Substitutions in a minibinder against a NUDIX domain-containing protein

The starting design is a helical minibinder of 89 residues, modelled against a NUDIX domain-containing protein from Planococcaceae. All structures and outcomes here are computed rather than measured, and real binding may differ.

Target sequence: MVKKRGEVWLGAGAIVVNERGELLVVEKEYGGLKGLWSFPAGFVDKGETVDEAAIREVKEETGIDCRIEGVCGVRTGVLANDVSDNLVLFFATPLAEGPLERAIGEIRRVAWLTPEELLRSAKSAAIVVEFCQEMRRASFAEVETFHPGKQFGYQSYKLFKA

Starting design: HSRSAEELLEIDDADELAEAILDWFEEAGGADEDRLAYYRRLLRAGELDAPELDFFLTFLFKAARRAGGDDSPRLIAAVEQLRDRYEAR

A model of the two together, with the target as the first chain:
């Protein structure tokens, strides 16, 4: 007897906050988030850690290079088809405020908006509203130079903790 | 045996276009083989609905951008056609 198991998904994204307190948001061209402001995010690729995926997704979707501050949230759920859908969110800061460059086909708009603007908008996704209602910059930072030992075979390893 | 990225733009049927795009990436290499196989299984089973369809389109757009050269804009256009056709259903 073989037990069938649904897929397990791992995504990563970032709440990028500039010096003016604005959040970097994207509007998707399609899907359940079409027409809604959401945080830049996507699946983690082979060969990268979740923080690296968040940085890559921000760059790909918005053109912005960013630095990770730390983990600020985990959104996790099980879909009706038993898929385990998981998203690690980071607070991040832009390395420079260059021009915004949307991912053509995937992203309709990219913008810097304040939490107040996002709360007033009828078009903000629920997770965006949740973070904007209680904007606290606390996060679990990366432990610098942490390595668990070569016997485990990691080619890359990071620990984020309080 | 493959179609060029340009030839993908001539395919009208959404499911046929999706299969052809998956073929292109499988033949080219470089894209995540496990994700290609997963979405092909869902497509052929008639199980490629929201939210899996949304993630499928996202996967294809990202793969298309990473293809590089003259292929990237043509592949992006093909995925845009696929998106539009699925939305019209």
């Amino acid at each position: 007897m073989v037990k069938k198991r649904g897929e397990v998904w791992l995504g990563a994204g970032a709440i990028v906050v500039n010096e003016r307190g604005e959040l970097l948001v994207v509007e998707k061209e399609y899907g359940g988030l079409k027409g809604l402001w959401s945080f830049p995010a996507g699946f983690v690729d082979k060969g990268e850690t979740v923080d690296e995926a968040a940085i890559r997704e921000v760059k790909e979707e918005t053109g912005i290079d960013c630095r990770i501050e730390g983990v600020c949230g985990v959104r996790t759920g099980v879909l009706a088809n038993d898929v385990s859908d998981n998203l690690v969110l980071f607070f991040a800061t832009p390395l420079a405020e260059g021009p915004l460059e949307r991912a053509i086909g995937e992203i309709r708009r990219v913008a810097w908006l304040t939490p107040e603007e996002l709360l007033r908008s009828a078009k903000s996704a629920a997770i965006v509203v949740e973070f904007c209602q209680e904007m606290r910059r606390a996060s679990f930072a990366e432990v610098e130079t942490f390595h668990p030992g070569k016997q485990f075979g990691y080619q890359s390893y990071k620990l984020f903790k309080a | 045996h493959s179609r060029s990225a340009e030839e993908l733009l001539e395919i009208d049927d959404a499911d046929e276009l999706a299969e052809a795009i998956l073929d292109w990436f499988e033949e080219a290499g470089g894209a995540d083989e496990d994700r290609l196989a997963y979405y092909r299984r869902l497509l052929r089973a008639g199980e490629l609905d929201a939210p899996e369809l949304d993630f499928f389109l996202t996967f294809l757009f990202k793969a298309a951008r990473r293809a590089g050269g003259d292929d990237s804009p043509r592949l992006i256009a093909a995925v845009e056609q696929l998106r539009d056709r699925y939305e019209a259903r």

The binder's fourth helix makes most of the contacts. Its E52 and F55 lie against target W9, its L57, T58 and F61 gather around target Y30, and its K62, R65 and R66 face an acidic patch that includes target E57, E60, E61 and E106. The third and fifth helices add further contacts. Each variant is built from the best design so far, the incumbent, and compared with it.

1. The variant with E to R at position 52, F to I at position 61 and R to E at position 65 is predicted to bind far more weakly than the incumbent. It cannot be placed reliably on the target. The original residues touch target W9, Y30 and E106 respectively, so three parts of the interface change at once, and the loss cannot be divided among them.

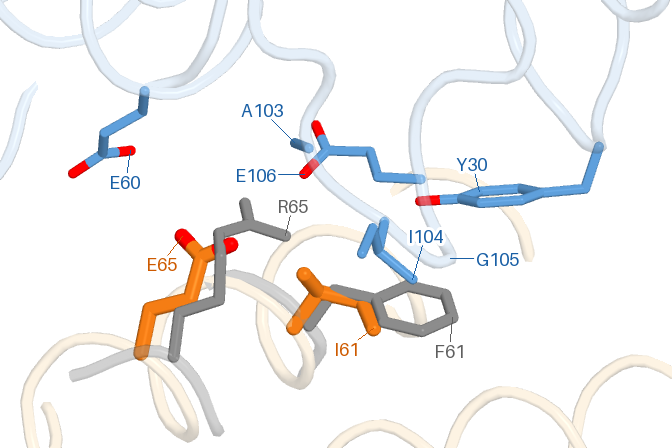
F to I at position 61 and R to E at position 65, overlaid on the earlier pose near target Y30 and E106, with old side chains gray, new ones orange and target residues blue. Here and below, any dashes link polar atoms that lie close in one sampled model; the text goes by what most predictions agree on, which may be fewer bonds.

2. Combining R to V at position 35, R to M at position 65 and E to W at position 87 gives a large predicted regression. Binder V35 loses the contacts with target F43 and V44. Binder M65 still touches target A103 but cannot form a salt bridge with E106, and the bridges to target K34 and K46 also disappear. Losing so many charge pairs probably contributes.

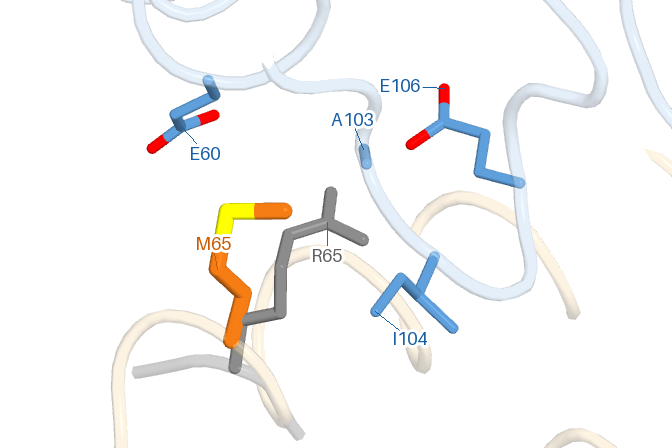
R to M at position 65, with target E60, A103 and E106.

3. For predicted binding, D to E at position 54, L to I at position 57 and R to F at position 65 are together detrimental. The first two preserve their contacts with the target loop from Y30 to G32. Binder F65 gives up the salt bridge to target E106 and rests against E60. An aromatic ring among acids is a plausible cause, though it is not tested alone.

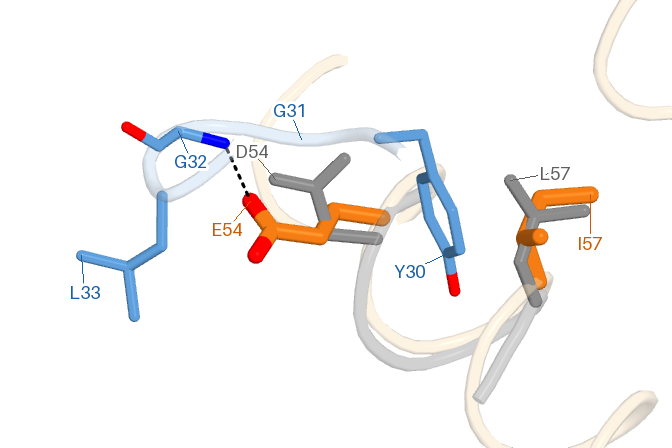
D to E at position 54 and L to I at position 57, with target Y30, G31 and G32.

4. With Y to H at position 38, the modelled interaction keeps about the strength of the incumbent. The tyrosine, in the third helix, lies against target E7, which the smaller histidine only grazes. That packing seems to matter little, and the substitution is not kept.

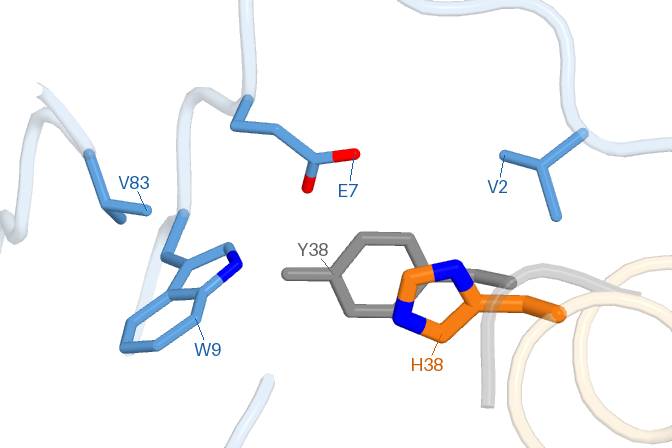
Y to H at position 38, with target E7 and W9.

5. The set of D to L at position 34, T to S at position 58 and E to D at position 80 is a large computed step backward. Binder L34 loses the salt bridge to target K46, and the shorter D80 no longer reaches target G105. Binder S58 keeps a backbone hydrogen bond to target Y30 but trades its side-chain bonds to target K28 and Y30 for one to E106. Any of these losses could matter.

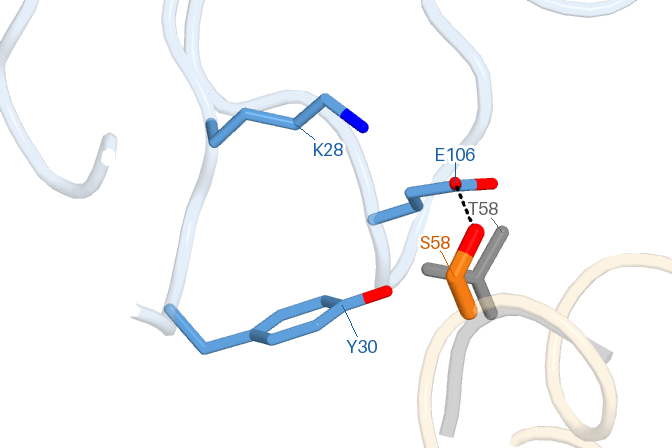
T to S at position 58, with target K28, Y30 and E106.

6. As far as predicted binding goes, R to S at position 35, F to M at position 55 and R to K at position 65 are strongly detrimental together. No dependable pose emerges. Binder R35 and F55 both cover target F43 in the incumbent, so that surface may be left exposed, while lysine keeps arginine's charge with less reach.

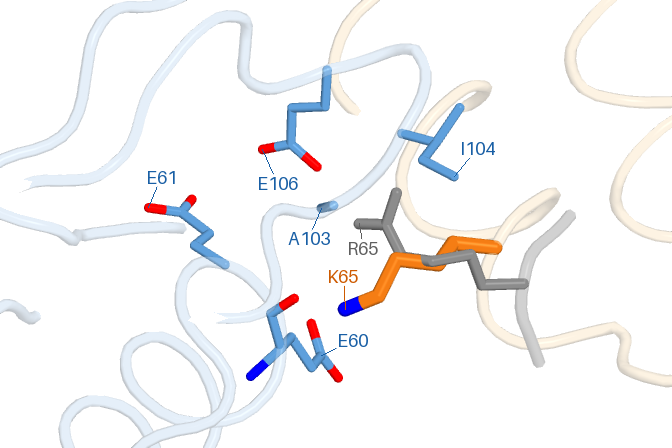
R to K at position 65, with target E60, E61 and E106.

7. The variant with I to L at position 21, E to Q at position 52 and F to L at position 61 loses predicted strength. Position 21 has no lasting contact with the target. Binder Q52 only brushes target W9 and N81, where glutamate packs and hydrogen-bonds. Binder L61 keeps the ring's neighbours, but the fifth helix loses its contacts with target G105, suggesting a looser fit.

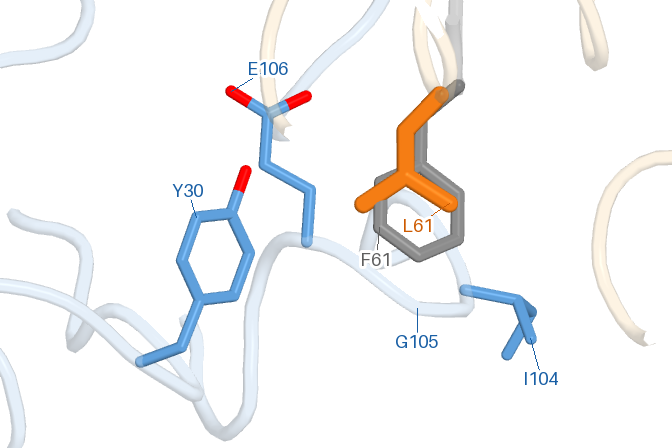
F to L at position 61, with target Y30, G105 and E106.

8. On its own, R to E at position 65 is a large predicted regression. The arginine pairs with target E106 and touches A103, whereas the variant has no reliable placement. Repulsion from the acidic patch is the likely reason, and this substitution alone could account for the result of variant 1.

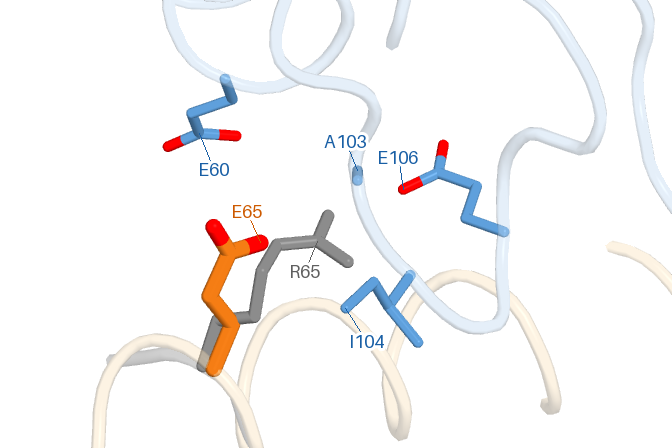
R to E at position 65, with target E60, A103 and E106.

9. For modelled binding, E to M at position 52 is beneficial. Methionine still lies against target W9 but gives up the hydrogen bond to target N81. A flexible nonpolar side chain probably suits the indole ring better, and it avoids the cost of partly burying a charge. This variant becomes the incumbent.

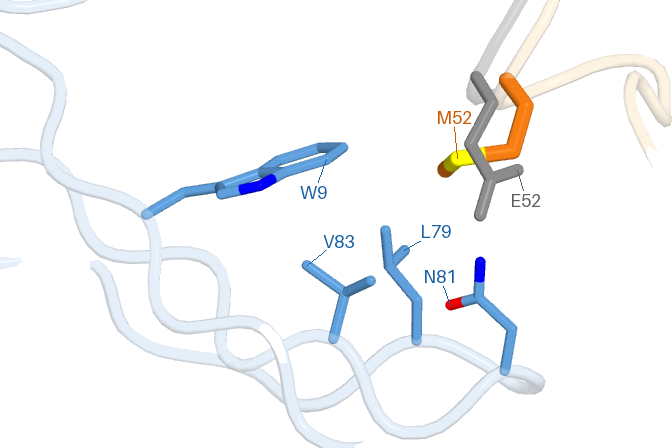
E to M at position 52, with target W9, L79 and N81.

10. With R to L at position 85, the predicted interaction stays about as strong as the incumbent's. Neither side chain at this fifth-helix position holds a contact with the target. A salt bridge from binder R41 to target E7 disappears without evident cost. The substitution is not carried forward.

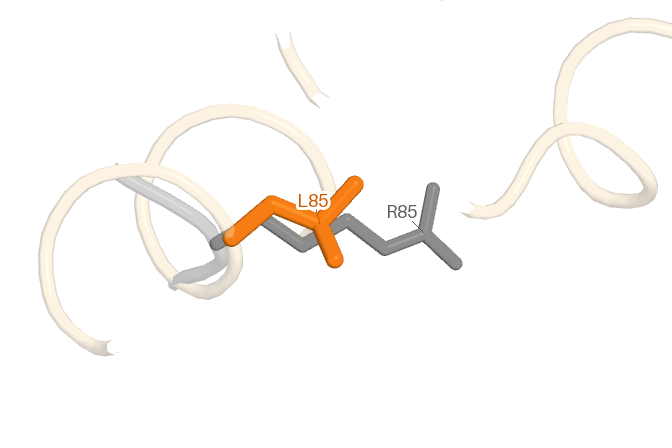
R to L at position 85, with no target residue near enough to draw.

11. Changing F to K at position 61 is a large computed setback. The phenylalanine lies against target Y30, G105 and E106, and the lysine variant cannot be positioned with confidence. Despite the nearby acid, this site appears to need a broad nonpolar face more than another positive charge.

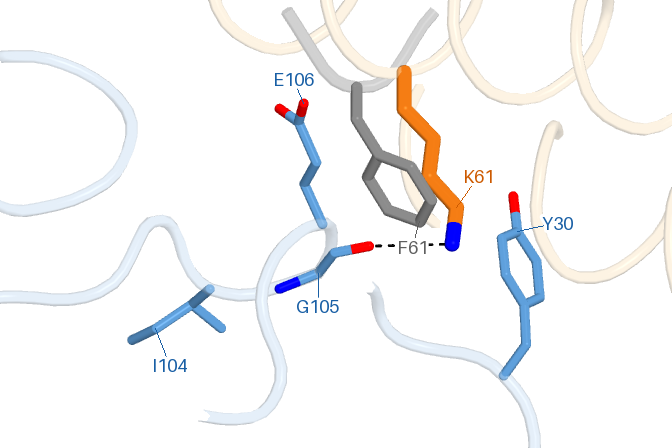
F to K at position 61, with target Y30, G105 and E106.

12. For expected binding, K to A at position 62 is strongly detrimental. Lysine forms salt bridges with target E57, E61 and E106, none of which alanine can reach. Binder R65 gains a bridge to target E60, but this apparently cannot replace a charge set within the cluster.

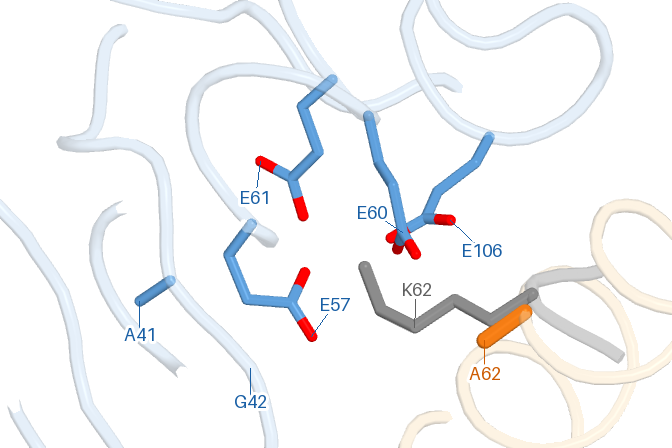
K to A at position 62, with target E57, E61 and E106.

13. The variant with A to E at position 45, E to K at position 47 and K to I at position 62 loses much of the incumbent's predicted strength. Its pose is uncertain. Of the replaced residues, only K62 steadily engages the target, so in light of variant 12 its lost charge is the likeliest cause.

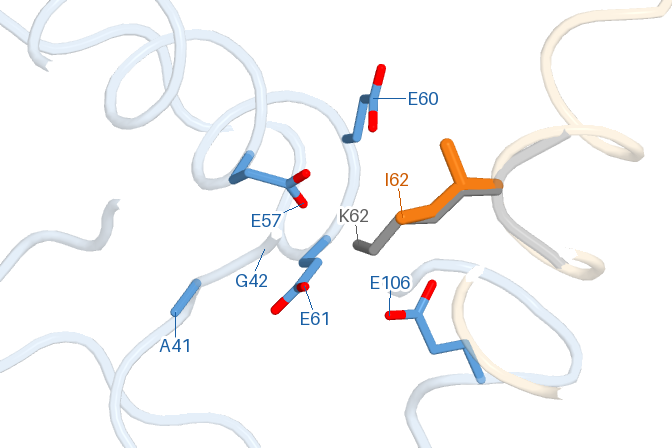
K to I at position 62, overlaid on the earlier pose near target E57, E61 and E106.

14. Together, F to L at position 55, R to P at position 65 and E to Y at position 80 give a large predicted regression. The original residues touch target W9 and F43, A103, and G105 respectively, and the variant has no trustworthy pose to compare. Proline may distort the fourth helix, and leucine offers less surface to the target's rings.

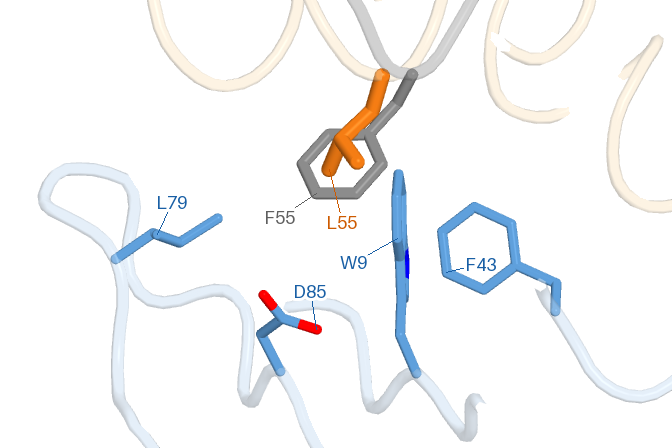
F to L at position 55, with target W9, F43, L79 and D85.

15. For predicted binding, R to K at position 35, Y to F at position 39 and L to Q at position 42 are together beneficial. All lie in the third helix. Binder K35 keeps target F43 and adds W9, and binder F39 settles against W9 where tyrosine only skims F43. Binder Q42 makes no lasting contact, while binder F55 now also touches target D85. Fuller burial of target W9 may explain the gain, though no single substitution can be credited. All three join M52 in the new incumbent.

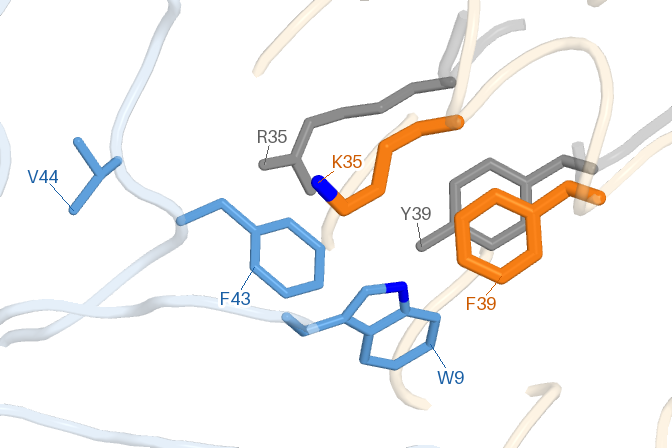
R to K at position 35 and Y to F at position 39, with target W9 and F43.

16. With M to R at position 52, D to L at position 54 and I to Y at position 76, the modelled interaction is far weaker. The binder cannot be placed reliably. Arginine would bring a charge back beside target W9, leucine cannot keep the side-chain hydrogen bond to the backbone of target G32, and tyrosine may crowd target I104.

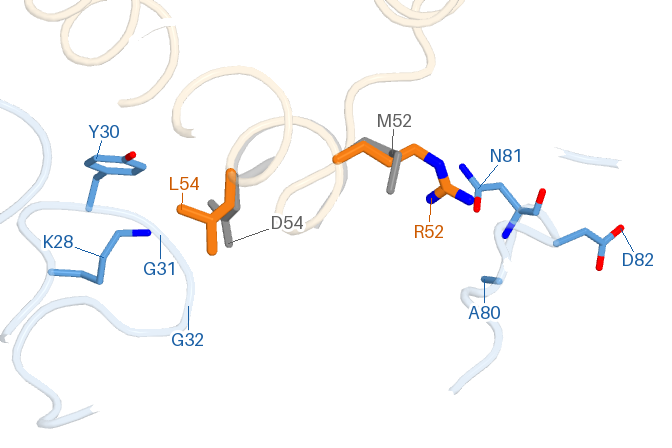
M to R at position 52 and D to L at position 54, overlaid on the earlier pose near target G31, G32 and N81.

17. Combining F to L at position 55, K to R at position 62 and R to H at position 65 is a large computed regression. Binder L55 retains target W9 but loses F43, L79 and D85. Binder R62 bridges to target E60 and E106, leaving E57 and E61. Binder H65 hydrogen-bonds to the backbone of target I104 but forms no salt bridge. Both aromatic packing and charge pairing seem to suffer.

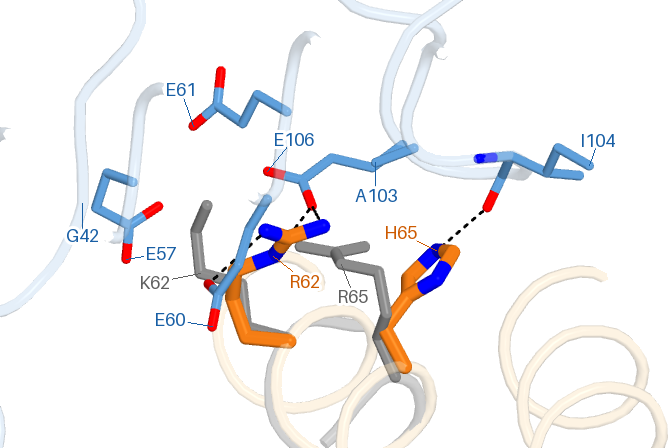
K to R at position 62 and R to H at position 65, with target E57, E60, I104 and E106.

The best design is variant 15, which carries K35, F39, Q42 and M52. Its interface is modelled with confidence, and it is predicted to bind far better than the starting design.

Final design: HSRSAEELLEIDDADELAEAILDWFEEAGGADEDKLAYFRRQLRAGELDAPMLDFFLTFLFKAARRAGGDDSPRLIAAVEQLRDRYEAR

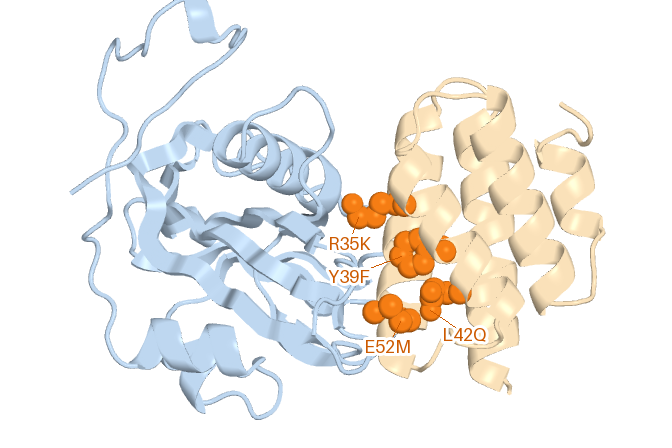
The final complex, with the target pale blue, the binder pale orange and the side chains that differ from the start as orange spheres.

The predictions favor a binder that meets the target's acidic patch with positive charge, specifically lysine at position 62 and arginine at position 65. They also favor phenylalanine at position 61 against target Y30. Binder D54 and T58 hydrogen-bond to the same stretch of the target, although neither is tested alone.

Around target W9 and F43, the predictions favor largely nonpolar packing: methionine at position 52 and, on the evidence of combined substitutions, phenylalanine at positions 39 and 55 with the long lysine side chain at position 35. The changes to avoid are removing or reversing the charges at positions 62 and 65, placing a charge at position 52 or 61, and replacing the rings at positions 55 and 61 with smaller side chains.